# A nanobody against a DUF952 protein, swap by swap

Let's begin with the surface the binder covered: a patch of helices and loops where glutamates and small polar side chains lay beside a cluster of aromatic rings. It belonged to our target, a DUF952 domain-containing protein from a Caldilineaceae bacterium, and the binder was a 125-residue nanobody. Every structure and binding effect I'll describe was computed, not measured.

The target: MSSQPTNHAPASVHIFHMLPQQEWDARSDAAIYAPTSLAAEGFIHCTGDTTRLIWVANHFYRQAVGDFVILTIDSTRLQASLQWDEADGFLFPHIYGPLNLDAVTDVQPFPRTDDGQFLPLARDIAQTDT

The starting nanobody: QVQLVETGGGLVQAGGSLRLSCAASGRSLKGFVIAWFRQAPGTEREFVALIGSRGIAKYADSVKGRFVISRDNDKNMAYLQMNSLKSEDTAIYYCGAEYPFGGSNLDDADLYSYWGQGTQVTVSS

Predicted structure:
């Protein structure tokens, strides 16, 4: 029915977030993730699929130093509000509050080349929670 | 493709004020987080302040209550109003910009992709 998807995830239960490996490893709160971007933006940035995540990574983070990880998040288990906001002609899921970590169903490394190119995921990208 | 240029630095007496400007070209700053960092001789770049794409600001403790960051997306500008300046505020001030997706620690200089050349602020006692 919706001809312009807004604030809804019609096809995907899982959403994806990337963050530096070092930040993930250094986290001190086992229950909650609240990045400084949440404080600065009012929400945590995610994508609705891994193809978009890889594009974002290569478009914005190619020159970032270090390794990254990908969080696979079950959006039905979020405690904070989830909205799908339009940016640059695409819908992006935004988590309006801290991420409860019991909504994270998988953590995997984000493969990169030595020159910083982000690569397709080691896991099958068609594999979603079925 | 964002080019950033800082202006407004100079020599100022302790207790005085300066206003730094960060002018962007090539691309709109809309959607970007904009931050100021500073670097004194012999130190690493130090976070000063950031302003999110929706206008929420965060400050380093050392400048909180004295500095005010702002942005004007229509003019493609960001600003740092610096009041009650102290000698320890002496540094080169850099404007940085980053699209905030995927990055979580926006007070880390390594997460910023676009930088200006810097403007010197010198606070005399």
């Amino acid at each position: 029915m919706s001809s312009q998807p807004t604030n809804h995830a019609p096809a995907s239960v899982h959403i994806f977030h990337m963050l530096p490996q070092q930040e993930w490893d250094a986290r001190s709160d086992a229950a909650i993730y609240a990045p400084t971007s949440l404080a600065a933006e009012g929400f945590i940035h995610c994508t609705g699929d891994t193809t978009r995540l890889i594009w974002v990574a290569n478009h914005f983070y190619r020159q970032a130093v270090g390794d990254f990880v990908i969080l696979t998040i079950d959006s039905t288990r979020l405690q904070a509000s989830l909205q799908w906001d339009e940016a640059d002609g695409f819908l992006f899921p935004h988590i309006y509050g801290p991420l409860n970590l019991d909504a994270v169903t998988d953590v995997q490394p984000f493969p990169r080349t030595d020159d910083g190119q982000f690569l397709p995921l080691a896991r099958d990208i068609a594999q979603t929670d079925t | 493709q964002v080019q950033l240029v800082e202006t407004g630095g100079g020599l100022v007496q302790a207790g005085g004020s300066l206003r730094l400007s960060c002018a962007a070209s090539g691309r709109s700053l809309k959607g970007f987080v904009i931050a100021w960092f500073r670097q004194a001789p012999g130190t690493e770049r130090e976070f000063v302040a950031l302003i999110g794409s929706r206008g929420i600001a965060k400050y380093a403790d050392s400048v909180k209550g004295r500095f005010v960051i702002s942005r004007d997306n229509d003019k493609n500008m960001a600003y740092l109003q610096m009041n009650s300046l102290k000698s320890e505020d002496t540094a080169i001030y850099y404007c940085g910009a980053e699209y905030p997706f995927g990055g979580s620690n926006l007070d880390d200089a390594d997460l910023y992709s676009y930088w200006g050349q810097g403007t010197q602020v010198t606070v005399s006692s």

Numbering runs sequentially along each chain and follows no antibody scheme. Every swap was made in the binder, on the best design so far.

## Leu106Tyr

Leu106, in the binder's CDR3 loop, rested against the target's Ser37. With tyrosine there, predicted binding was far looser than at the start, so leucine stayed. The variant could not be placed reliably on the target, and I can only suggest that the larger ring lacked room.

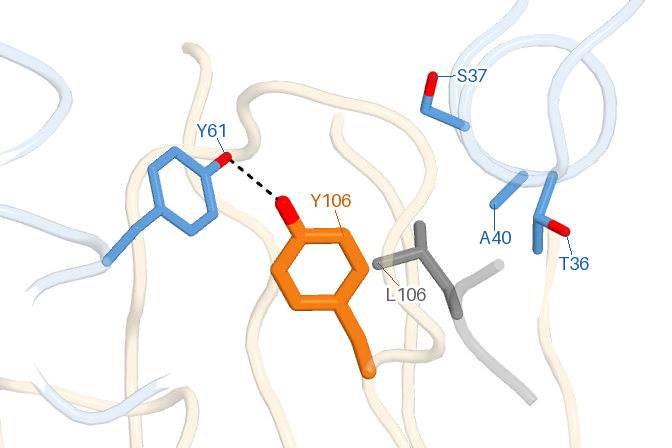
Leu106Tyr, with the old side chain gray, the new one orange, and target residues Thr36, Ser37, Ala40 and Tyr61 blue. Only one of the repeated predictions is pictured each time, with dashes for its possible hydrogen bonds; the text follows the consensus of the predictions, so the two can differ.

## Lys58Leu + Phe101Tyr

Lys58, in CDR2, had no steady partner. Phe101, in CDR3, lay against the target's His45, Cys46, Thr47, Leu53 and Val56, with a backbone hydrogen bond to Tyr61. Against the target, these swaps made for a better predicted binder, and both were carried forward.

Leu58 now met the target's Ala39 and Ala40, whose methyl groups suit a nonpolar neighbor. Tyr101 retained the His45, Val56 and Tyr61 contacts, and binder Asn105 picked up target Glu23. Covering the alanines may have helped, though the swaps came together.

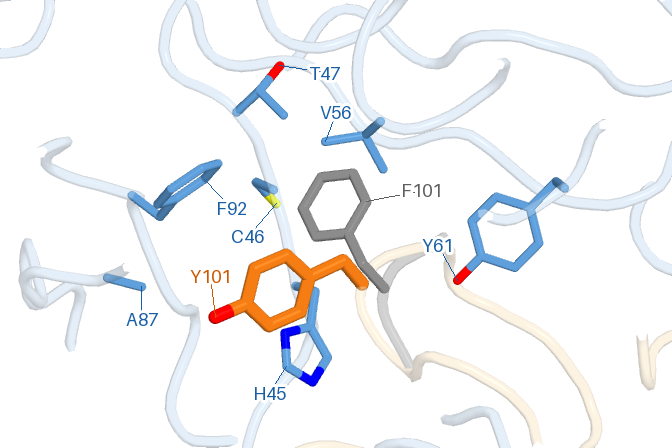
Phe101Tyr among target residues including His45, Val56 and Tyr61.

## Glu98Gly + Tyr101Phe

In CDR3, Glu98 leaned on the target's Tyr61, and Tyr101 on its His45 and Val56. Once these swaps were introduced, modelled binding was neither clearly tighter nor weaker, and they were not kept.

Gly98 lost steady contact, while Phe101 added the target's Cys46, Thr47 and Phe92. Either the effects cancelled, or neither the glutamate side chain nor the tyrosine hydroxyl mattered much.

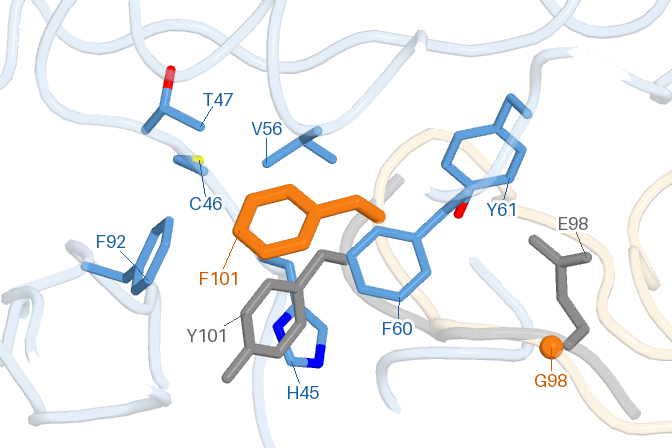
Glu98Gly + Tyr101Phe, with target residues including His45, Val56, Tyr61 and Phe92.

## Tyr101Leu

Here Tyr101 changed alone, giving up the ring that touched the target's His45 and Val56. The computed verdict on binding was roughly steady, and tyrosine stayed.

Leucine kept both contacts and the backbone bond to target Tyr61, while binder Leu106 settled against Thr36. Apparently a hydrophobic side chain could serve here without being aromatic.

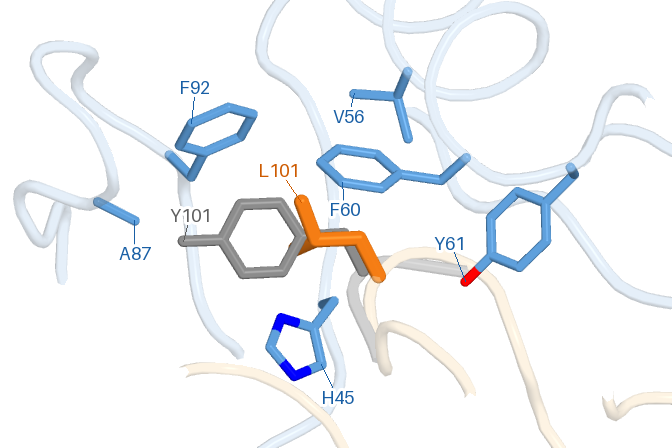
Tyr101Leu beside the target's His45, Val56, Phe60 and Tyr61.

## Tyr101His + Leu106Asp

Tyr101 still lay against the target's His45 and Val56, while Leu106 touched its Ser37 and made a backbone hydrogen bond to Thr36. With histidine and aspartate in place, the nanobody was expected to bind far worse, and both were dropped.

No dependable bound structure emerged. Both swaps added polarity, which is costly to bury without a partner, so either could have been responsible.

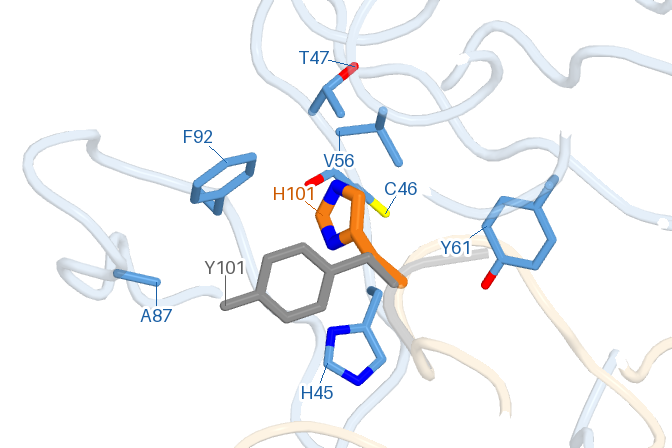
Tyr101His with the target's His45, Cys46, Thr47, Val56 and Tyr61.

## Arg27Thr

Over in CDR1, Arg27 hydrogen-bonded to the target's His59. The threonine variant was predicted to more or less preserve affinity, and it was not adopted. The shorter side chain made no lasting contact, which suggests that the arginine's bond had contributed little.

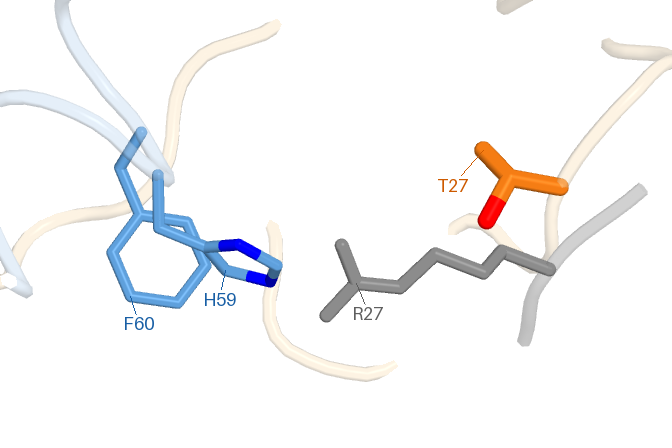
Arg27Thr near the target's His59 and Phe60.

## Gly52Arg + Ile56Phe

In CDR2, Gly52 grazed the target's Ala40 and Glu41, and Ile56 sat against Ala40. This variant was modelled as binding far more loosely than the best design so far, and was set aside.

Its position on the target was uncertain. You might expect arginine to pair with Glu41, but both swaps added bulk, perhaps more than this spot could hold.

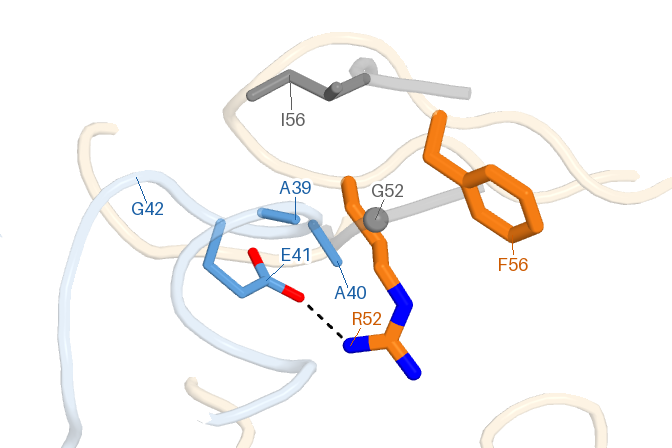
Gly52Arg + Ile56Phe with target residues Ala39 through Gly42.

## Leu50Glu + Gly102Phe

Leu50, in CDR2, brushed the target's Ala40, and the backbone of Gly102, in CDR3, bonded to its Tyr61. The pair made for a far worse predicted binder and was discarded.

There was no trustworthy complex to inspect. A charge beside alanine could have been unfavorable, or a ring in place of glycine could have crowded the loop.

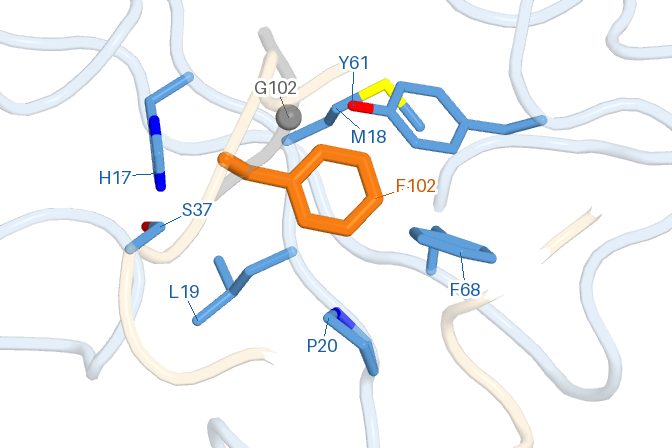
Gly102Phe, overlaid on the earlier design's pose, with the target's Met18, Pro20, Ser37 and Tyr61.

## Pro100Phe + Asp110Leu

Within CDR3, Pro100 nestled against the target's Glu41 and His45, while Asp110 only just reached its Val65. Once both were swapped, the binder became weaker in the prediction, so neither swap stayed.

Phe100 made a backbone bond to His45, and Leu110 pressed against Val65. However, binder Glu98 lost its contact with target Tyr61, and Tyr99 lost its backbone bond there. The loop may have shifted, with the new contacts failing to repay the loss.

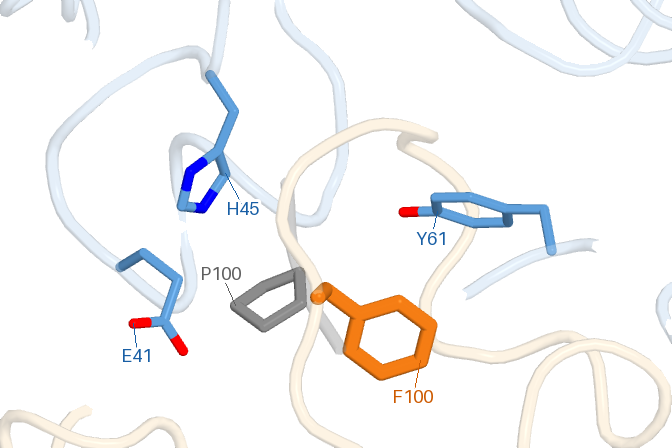
Pro100Phe beside the target's Glu41, His45 and Tyr61.

## Leu111Val

Leu111, late in CDR3, made only glancing contact with the target's Pro20. The computed verdict was greatly improved binding, and this became the best design so far.

Valine itself merely skimmed the target's Pro20 and Glu23. Elsewhere, binder Tyr101 gained contact with target Phe60, and binder Gly103 formed a backbone bond to Tyr33. Valine's own contacts don't explain so large a gain; perhaps its smaller size let the loop seat better.

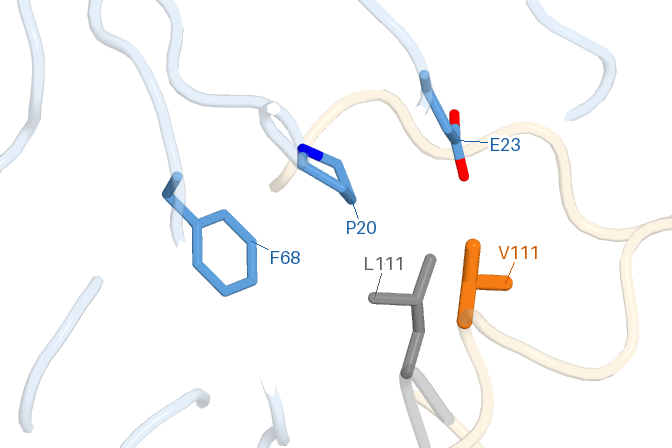
Leu111Val near the target's Pro20, Glu23 and Phe68.

## Glu98Val + Asn105Asp

Glu98 rested on the target's Tyr61. Asn105, also in CDR3, lay against the target's Glu23 and Pro35, hydrogen-bonding to Glu23 and to the backbone of Thr36. This variant was predicted to lower affinity sharply and was left behind.

Val98 scarcely reached Tyr61, and Asp105 put a negative charge beside Glu23, although binder Tyr101 regained target Val56. Repulsion is a plausible cause, but the aspartate was never tried alone.

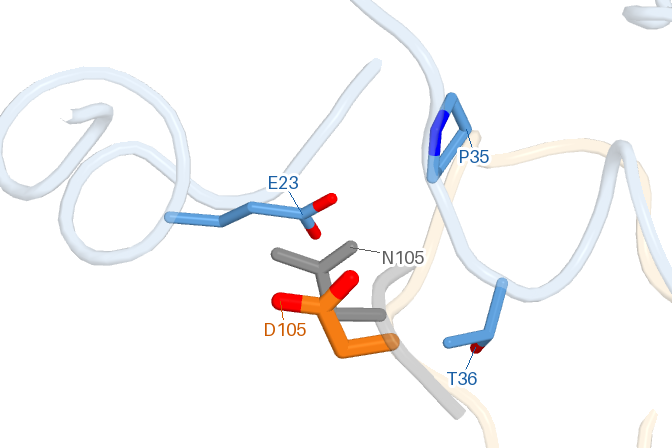
Asn105Asp with the target's Glu23, Pro35 and Thr36.

## Tyr99Arg + Gly103Gln

In CDR3, Tyr99 lay against the target's Phe60 and Tyr61, and Gly103 bonded through its backbone to target Tyr33. Expected binding was far looser than for the best design so far, which stood.

Arg99 kept Phe60 and a backbone bond to Tyr61 but no longer lay against that ring. Gln103 traded Tyr33 for the target's Ser37, Tyr61 and Phe68. Binder Ser104 gained contacts, while Asn105 lost its bond to target Thr36. Lost aromatic packing or a rearranged loop could account for the result.

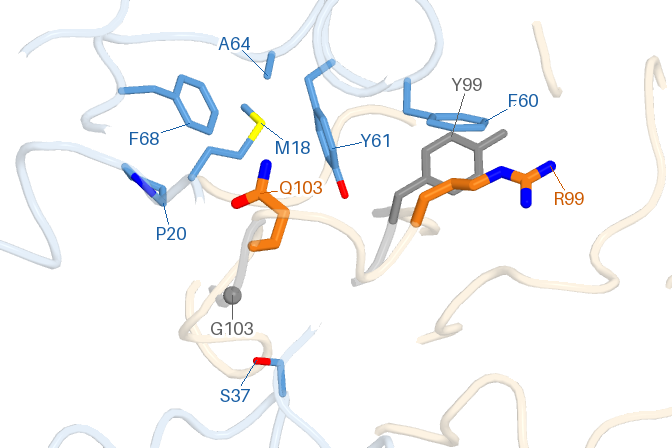
Tyr99Arg + Gly103Gln among target residues including Ser37, Phe60, Tyr61 and Phe68.

## Pro100Asn + Asp107Ser

Pro100 touched the target's Glu41, and Asp107, further along CDR3, sat against its Thr36 with a backbone hydrogen bond. Once these swaps went in, the modelled binder became far weaker, and they were dropped.

No convincing placement was found. Proline restricts the backbone, so its removal may have loosened the loop, though the serine could also have mattered.

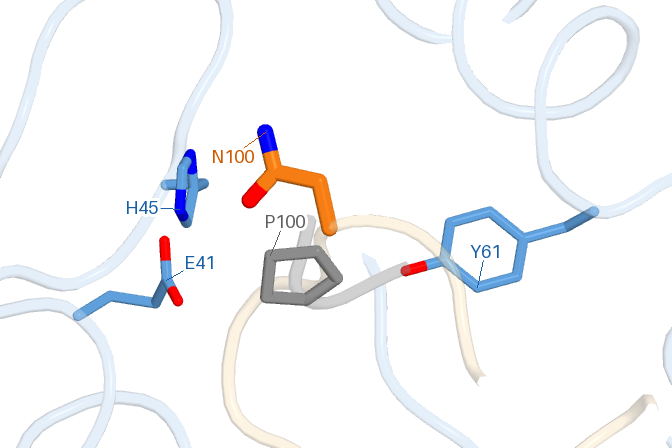
Pro100Asn, overlaid on the earlier design's pose, with the target's Glu41, His45 and Tyr61.

## Leu58Asn + Gly103Phe

Leu58 covered the target's Ala39 and Ala40, and Gly103 held its backbone bond to target Tyr33. The predicted verdict was much worsened binding, and neither swap was kept.

The bound arrangement was unresolved. Asparagine would be a poorer match for the alanines, and phenylalanine may not have fitted where glycine did.

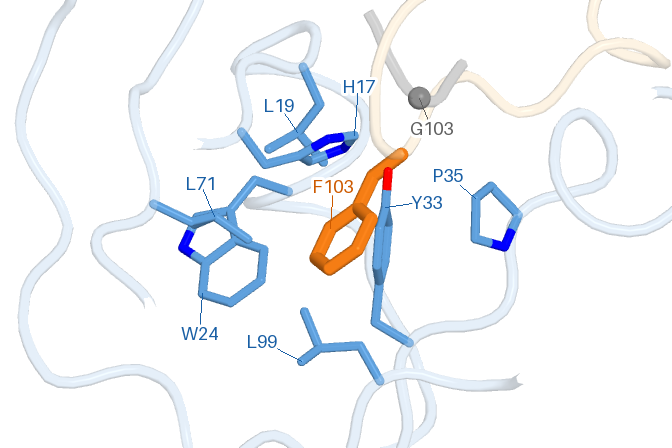
Gly103Phe, overlaid on the earlier design's pose, with the target's Leu19, Trp24, Tyr33 and Pro35.

## Gly31Asp

Gly31, in CDR1, had no consistent contact with the target. With aspartate in place, the nanobody was expected to bind about the same, and glycine stayed. The new side chain found no partner either, so its charge probably remained in water.

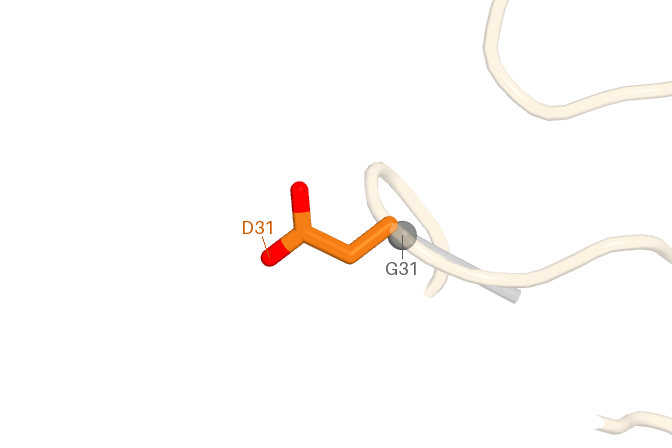
Gly31Asp, with no target residue close enough to draw.

## Arg54Ile

Arg54, in CDR2, lay on the target's Phe43 and hydrogen-bonded to the backbone of its Glu41. This variant was computed to be strongly affinity-lowering, so arginine remained.

Isoleucine only grazed Glu41, and binder Gly103 lost its bond to target Tyr33. Arginine can reach along an aromatic ring while donating hydrogen bonds, a combination that a short, nonpolar side chain evidently could not replace.

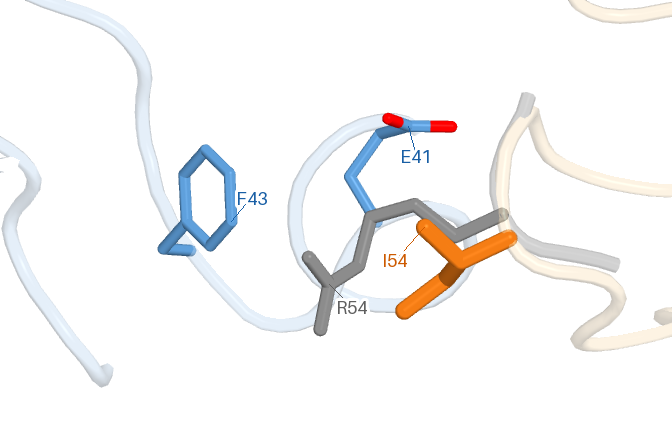
Arg54Ile beside the target's Glu41 and Phe43.

## Pro100Arg + Asp107Tyr

Recall that Pro100 touched the target's Glu41, and Asp107 both touched and hydrogen-bonded to its Thr36. This variant was predicted to bind far more loosely than the best design so far and was not retained.

The new residues touched the same partners, but the backbone bond from position 107 vanished. So did the bonds from binder Ser104 to target Ser37 and from binder Asn105 to target Thr36. Tyr101 regained target Val56, yet the loop seems to have slipped out of alignment.

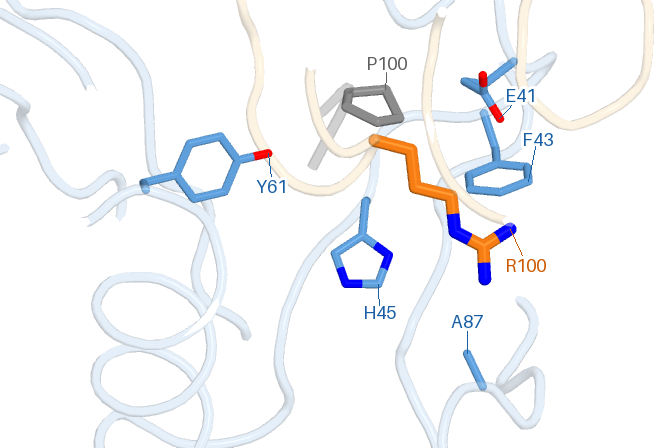
Pro100Arg with the target's Glu41, Phe43, His45 and Tyr61.

## Lys58Leu + Phe101Tyr + Leu111Val

The best design overall carried these three swaps. It was predicted to bind far better than the start, with a confidently modelled interface.

Its sequence: QVQLVETGGGLVQAGGSLRLSCAASGRSLKGFVIAWFRQAPGTEREFVALIGSRGIALYADSVKGRFVISRDNDKNMAYLQMNSLKSEDTAIYYCGAEYPYGGSNLDDADVYSYWGQGTQVTVSS

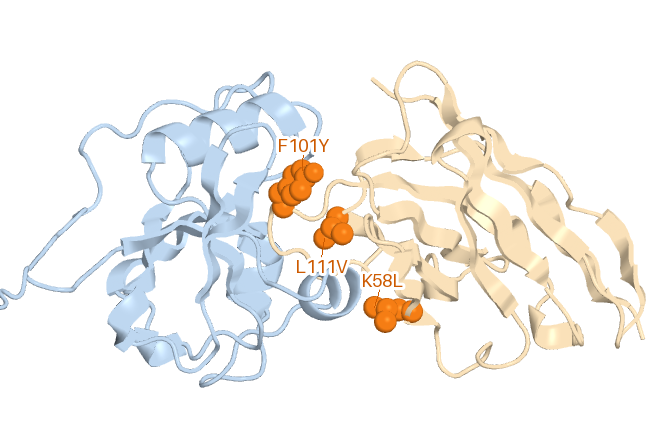
The final complex, with the target pale blue, the binder pale orange, and the side chains of Lys58Leu + Phe101Tyr + Leu111Val as orange spheres.

So what did this target want? The predictions favored an interface carried by binder residues 98 to 107, with backbone hydrogen bonds to the target's Tyr61, Tyr33, Thr36, Ser37 and Glu23. That went with aromatic Tyr99, rigid Pro100, glycines at 102 and 103, and neutral Asn105, although these were only ever changed in pairs. Position 101 accepted tyrosine, leucine and apparently phenylalanine, while leucine was favored at 106 and the smaller valine at 111.

In CDR2, the favored design had Ser53 bonding to target Glu41, Arg54 reaching target Phe43, and nonpolar Ile56 and Leu58 around target Ala40. The CDR1 swaps mattered little. The predictions argued against losing Arg54 or putting a large ring at 106 and, more tentatively, against replacing Pro100, enlarging the interface glycines, or bringing a negative charge up to the target's Glu23.